Sequence changes in a minibinder for an amidohydrolase

The target is an amidohydrolase from Actinomycetes, possibly a single domain of it.

Target sequence: MRIDIHAHLWSEGYLDLLDSYGRTDTATQRGMGAGETPAELEARFALNDSAGIEHQVLSVTPQSPHFDNPEHAVSAARAANDLYADIVARHPDRFSAFAALPLPHLDAALTEMSRGLDDLGMAGVAVTTDILGRSLADPLFEAALLGR

Starting binder, 64 residues: GYRVIDELALMPAADGKNDILAVARDVYEVDDDGNATLVDFTLTVYLVDPDGKLTEIDADKYRN

Modelled complex:
């Protein structure tokens, strides 16, 4: 069995939400056909079957919900994680999901991580390492994420 | 131009005691209109022991 842990899915609704909060680079993801519509899921499953990939662990990267406004970051992170929980519930044999985090807001990120892992049953966390120009190599960010 | 995106993912390992840390780098070529195409991708996978020590492991089990 082969599990793909670098796999992504972005709904139009999630990308619209990011745009509404000031994201300007969502066009790349919109063009990939990697959304949650039945047609997109059917195409994804057929391609994965032909490639021998039985299961994918989904993440929203590189369209992470990293915003300077904490309310925007939390809202986007929760929207991503709720969508993924729904998709996993509908296709538990094909999908697991990494939780997105509302970085750089560490208290909010720990809260959402607990919700994603404990309440939504998500498989782990995934982030981009450049968070509003700040590197995840910053010891504080690394300690918070790894301490979970 | 080129755009480089670095990504991290962390999840429990199947052995019930360690974690898996995946480090990915995506390289996009961005044309004059702002359209981005993925032109390179690397994935490195580590086993993370309870003390936080990293050991690189074979990524073939975990990559597309």
């Amino acid at each position: 069995m082969r599990i793909d842990i670098h796999a992504h899915l972005w709904s139009e609704g999630y990308l619209d939400l990011l745009d509404s909060y000031g994201r300007t680079d969502t066009a790349t993801q919109r063009g990939m056909g990697a959304g949650e519509t039945p047609a997109e899921l059917e195409a994804r499953f057929a391609l994965n079957d032909s490639a021998g990939i039985e299961h994918q662990v989904l993440s929203v990267t590189p369209q992470s919900p990293h915003f300077d406004n904490p309310e925007h970051a939390v809202s986007a992170a929760r929207a991503a994680n709720d969508l993924y929980a729904d998709i996993v519930a509908r296709h538990p044999d094909r999908f697991s999901a990494f939780a997105a985090l509302p970085l750089p807001h560490l208290d909010a990120a720990l809260t959402e991580m607990s919700r994603g892992l404990d309440d939504l049953g998500m498989a782990g966390v995934a982030v981009t390492t450049d968070i509003l120009g700040r590197s995840l190599a910053d010891p504080l960010f690394e300690a918070a994420l790894l301490g979970r | 131009g080129y755009r480089v995106i670095d990504e991290l993912a962390l999840m429990p390992a199947a052995d019930g005691k360690n974690d898996i840390l995946a480090v990915a780098r995506d390289v996009y070529e961005v044309d004059d209109d702002g359209n981005a195409t993925l032109v390179d991708f690397t994935l490195t996978v580590y086993l993370v022991d309870p003390d936080g020590k990293l050991t690189e492991i074979d990524a073939d089990k975990y990559r597309n």

Every structure and binding outcome here is a prediction from a modeled interface, not a measurement.

The first mutant combines A24G, K61R and N64D in the binder, and the predicted call is no difference. G24 gives up alanine's contact with target H6, and D64 puts a negative charge beside target D4. New contacts elsewhere, including a hydrogen bond from binder D26 to target H6, may compensate. The starting binder remains the parent sequence.

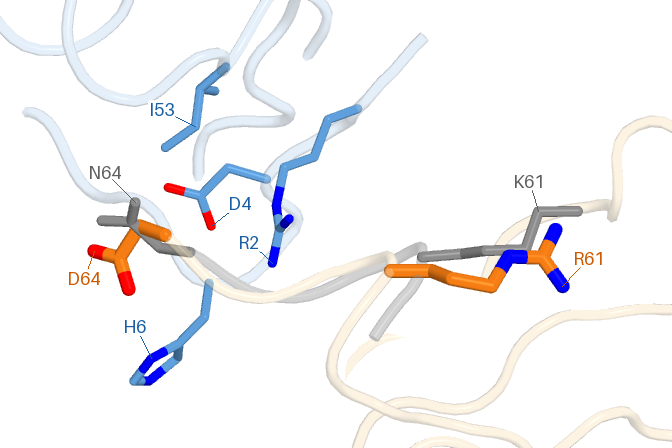
N64D and K61R near target R2, D4 and H6, with old side chains gray, new ones orange and target residues blue. Dashes in these pictures mark polar contacts in a single prediction; the description keeps to bonds found in a majority of the models.

For the K61I and Y62F mutant, modeled binding is on a par with the parent sequence. Position 61 only grazes the target with either side chain. F62 keeps the aromatic ring but loses the hydroxyl, and rests more lightly against target I5. Neither substitution is kept.

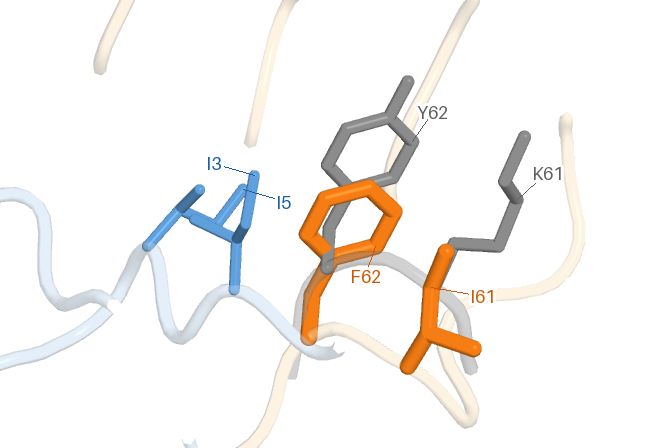
Y62F and K61I with target I3 and I5.

L43F with A59D is expected to raise affinity. In the binder's third strand, L43 has no steady contact, whereas the larger, flat F43 reaches target I5 and H6. Binder R63 also gains backbone hydrogen bonds to target I3 and I5. D59 stays off the interface, so the ring is the likelier cause. This becomes the parent sequence.

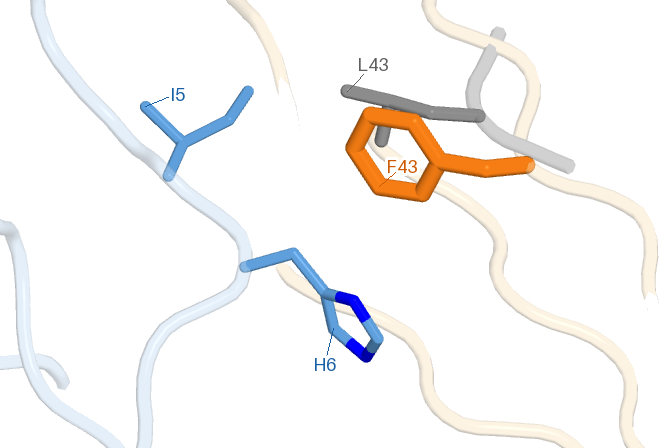
L43F with target I5 and H6.

For D6E with Y62H, the predicted call is worse. E6 keeps its backbone pairing with target T129 and adds hydrogen bonds there. The more polar H62, however, loses target I5, and neighboring binder K61 loses its backbone bond to target I3. A loosened binder tail may outweigh the new bonds, and both substitutions are dropped.

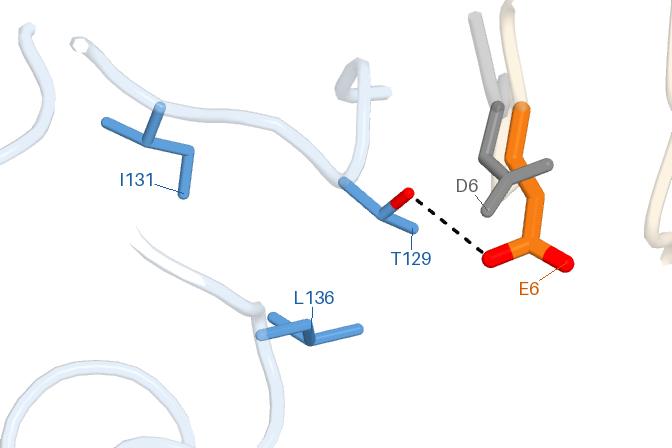
D6E with target T129, I131 and L136.

Modeled binding of the I5K, E7R and F41A mutant falls far below the parent sequence. The model cannot place this binder reliably, so only the old contacts offer clues. E7R reverses the charge of a side chain that hydrogen-bonds to target H6, H8 and T61. F41A removes a ring from target H6, and I5K adds another positive charge. Any of these could contribute, and none is kept.

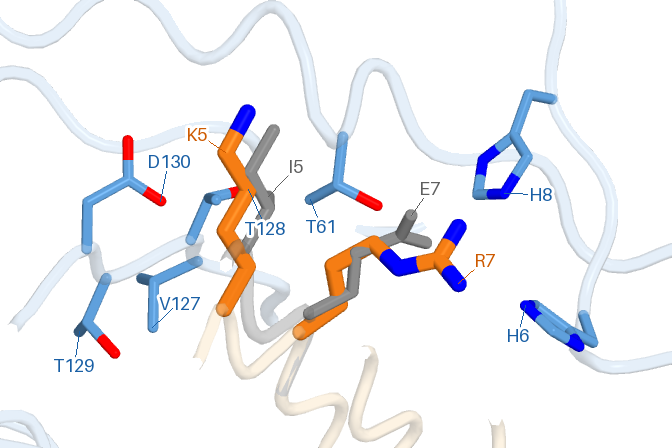
E7R and I5K with target H6, H8, T61 and T129.

Together, V4I, I5A and K61W are expected to lower affinity. I4 makes no steady contact, A5 meets target P62, and the bulky W61 lies against target I3 and I5. The binder shifts, and the backbone bonds from its positions 61 and 63 disappear. Extra hydrophobic contact seems a poor exchange for that pairing, so the parent sequence stands.

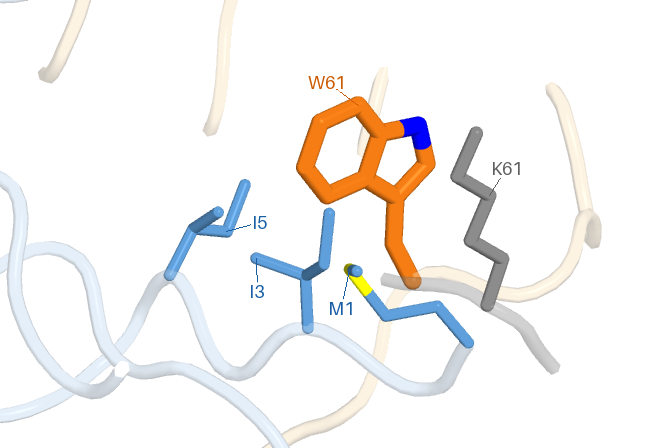
K61W with target M1, I3 and I5.

A9Y with Y62G draws a predicted call of worse. Y9 keeps alanine's contacts with target F98 and A126, reaches target H6 and hydrogen-bonds to target T61, but binder E7 loses its own bond to T61. The flexible G62 leaves target I5, and binder K61 again comes unpaired. Either competition for T61 or a looser tail could explain the loss. Neither substitution is retained.

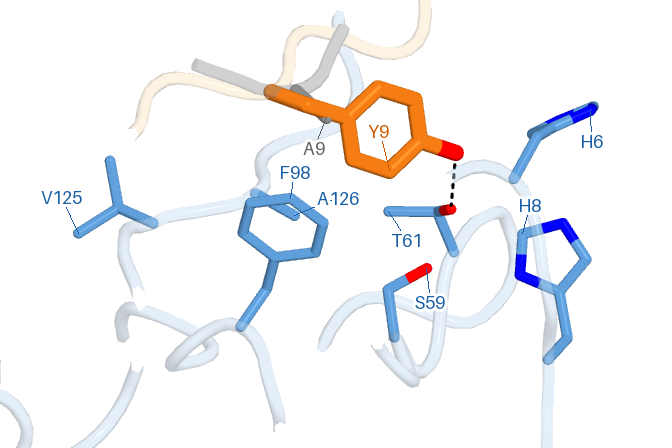
A9Y with target H6, T61, F98 and A126.

With V4T and R63H, modeled binding is about level with the parent sequence. T4 loses a glancing contact with target D130. H63 replaces a positive charge near target R2 with a hydrogen bond to it, and preserves the backbone bonds to target I3 and I5. The chemistry looks friendlier, but the pair brings no clear gain and is set aside.

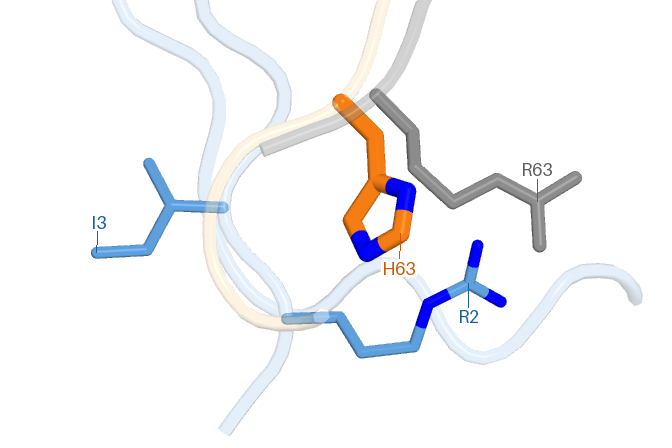
R63H with target R2 and I3.

D19H with R63H is expected to raise affinity. In the binder's second strand, D19 has no steady contact, while H19 lies against target L145 and hydrogen-bonds to the backbone of target R148. A mostly neutral ring should suit a leucine better than a carboxylate does. H63 again removes the like-charge pairing with target R2. Since it brought no gain alongside V4T, D19H is the likelier contributor. Both enter the parent sequence.

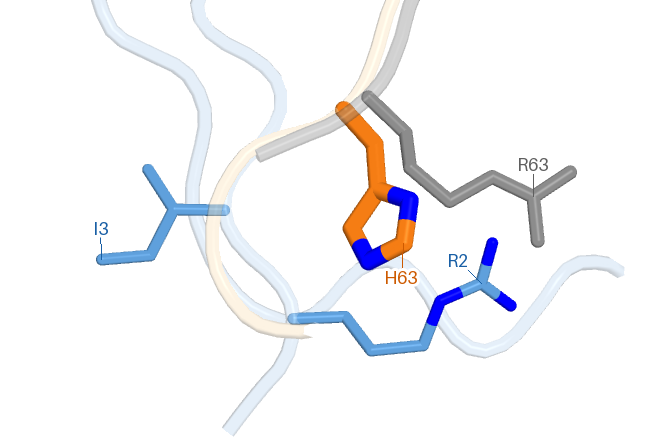
R63H beside target R2 and I3.

The predicted call on I5M with F43L is worse. M5 trades light contacts around target T129 for target P62. L43 still touches target H6 but no longer reaches target I5, and binder E7 loses its bond to target H8. This fits the earlier case for phenylalanine at 43, although I5M may share the blame. The parent sequence is unchanged.

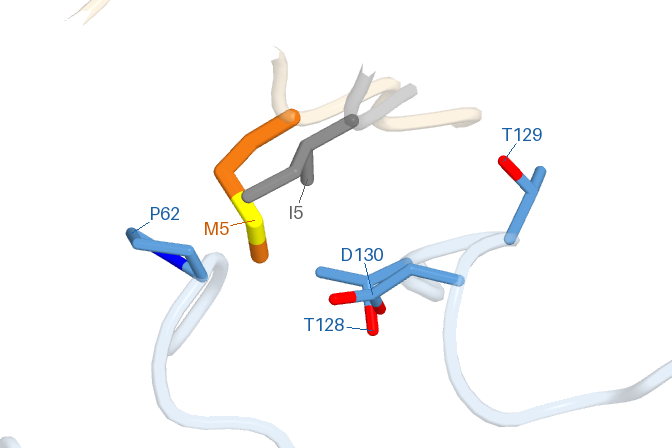
I5M with target P62, T128, T129 and D130.

For the D26Y and V27I mutant, modeled binding improves on the parent sequence. D26 has no steady contact in the parent sequence, whereas the longer Y26 hydrogen-bonds to target H6. Position 27 stays off the interface, which points toward the tyrosine. Binder H19 also trades its bond to target R148 for contact with target L146. Both substitutions are carried forward.

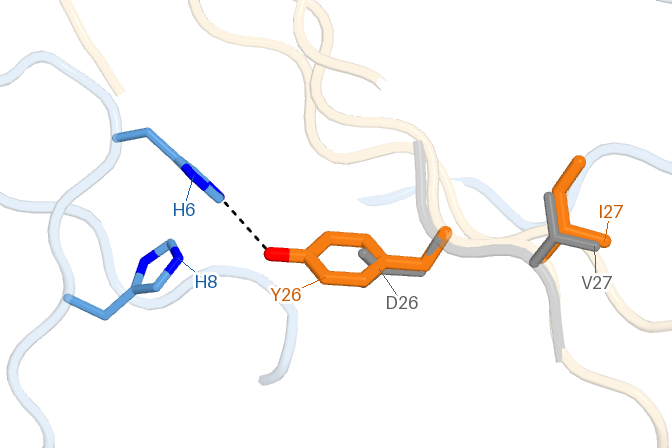
D26Y and V27I with target H6 and H8.

L10T with Y26F is expected to leave affinity about intact. The smaller T10 keeps the backbone pairing with target V125 but gives up target F141, L145 and L146. F26 cannot hydrogen-bond through its side chain, yet still rests on target H6. This suggests that the backbone at 10 and the ring at 26 matter most. Neither substitution is adopted.

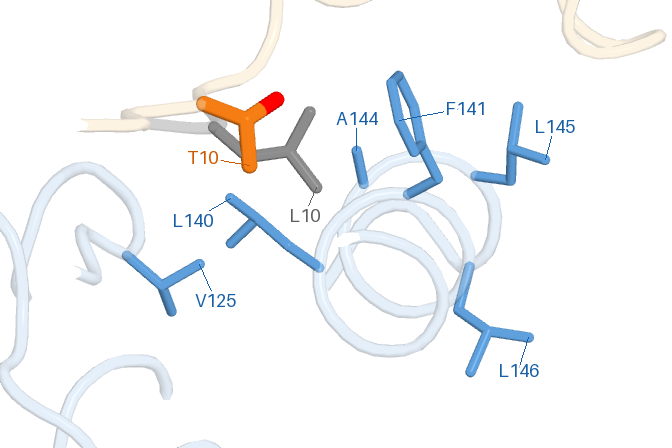
L10T with target V125, F141, L145 and L146.

For A9S with Y26E, the predicted call is worse. S9 still meets target F98, but brings a hydroxyl to a greasy surface. E26 only brushes target H6, consistent with a need for the ring. Binder L8 and L10 also lose target F141, and the mutant is discarded.

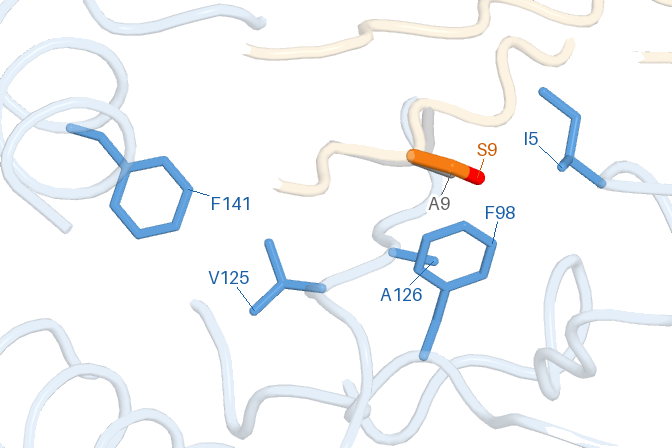
A9S with target F98, V125 and A126.

Modeled binding of the A13S, V45L and L54K mutant exceeds that of the parent sequence. Positions 13 and 54 have no steady target contact before or after, and L45 grazes target I5 much as valine does. Elsewhere, binder M11 gains target I5 and binder Y62 gains target I3, while contacts with target F141 are lost. The contacts do not clearly explain the gain. All three join the parent sequence.

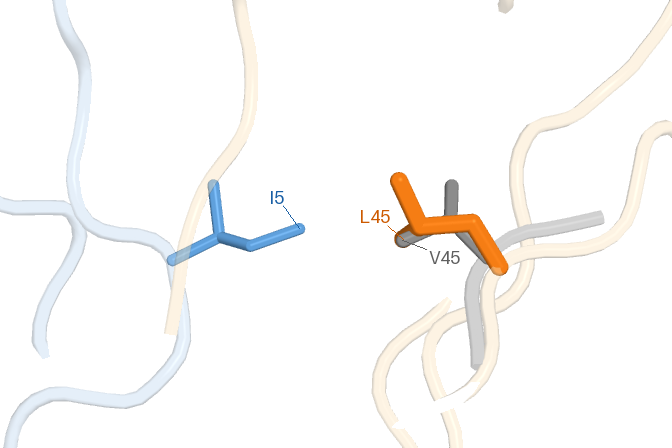
V45L with target I5.

Combining L8F, A9S and Y62M is expected to lower affinity sharply. F8 keeps its backbone pairing with target V127 and even adds target L136, while S9 again sets a polar group against target F98. M62 barely holds target I3 and I5, and binder K61 loses its backbone bond, as with the histidine and glycine substitutions at 62. The loss cannot be pinned on one change, and all are dropped.

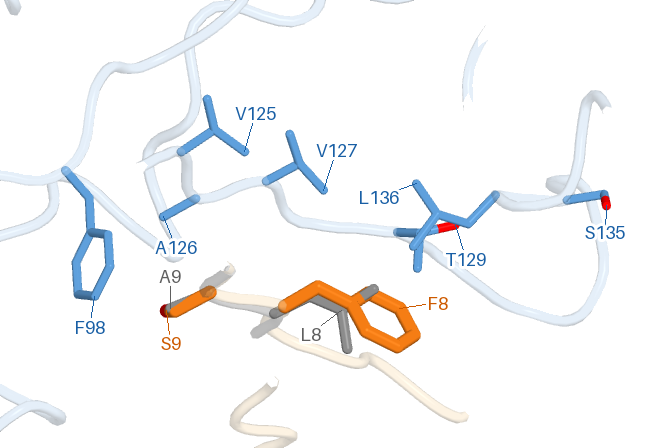
L8F and A9S with target F98, V127, T129 and L136.

L10F with Y26E receives a predicted call of worse. F10 stays paired with target V125 and adds target L145 to its contact with L146. E26 again gives up both the hydrogen bond and the ring contact at target H6. Its presence in two weaker mutants makes it the main suspect, and neither substitution is kept.

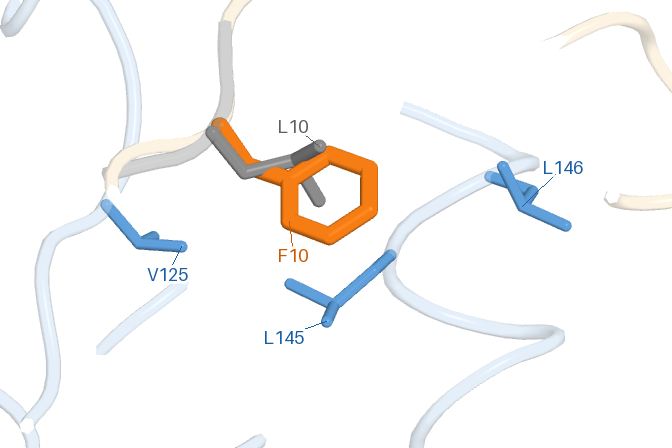
L10F with target V125, L145 and L146.

The best design overall carries A13S, D19H, D26Y, V27I, L43F, V45L, L54K, A59D and R63H. It is predicted to bind far better than the starting binder, with a confidently modeled interface.

Final binder: GYRVIDELALMPSADGKNHILAVARYIYEVDDDGNATLVDFTFTLYLVDPDGKKTEIDDDKYHN

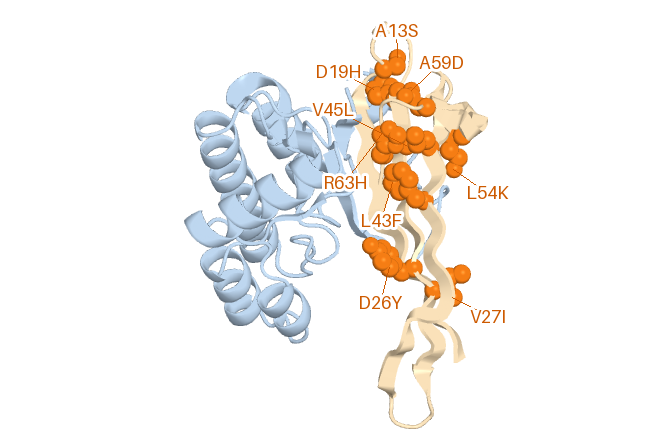
The whole final complex, with the target pale blue, the binder pale orange and the changed side chains as orange spheres.

For this target, the predictions favor two stretches of backbone pairing. Binder positions 6, 8 and 10 pair with target T129, V127 and V125, while the tail at 61 and 63 pairs with target I3 and I5. Between those tail positions, tyrosine or phenylalanine at 62 appears to steady the arrangement.

The preferred side chains are aromatic at binder positions 26, 41 and 43, around target I5 and H6, and glutamate at 7, bonding to target H6 and H8. Alanine at 9 suits target F98, leucine at 8 fits against target V127, and position 10 seems to tolerate threonine as well as leucine. Histidine is favored at 19, near target L146, and is accommodated at 63, beside target R2.

The predictions argue against glutamate at 26, serine or tyrosine at 9, charge reversal at 7, replacing the binder's I5, and removing the rings at 41, 43 or 62. Each of these was tested alongside other substitutions, so the warnings are inferences, best supported where they recur, as at 9, 26 and 62.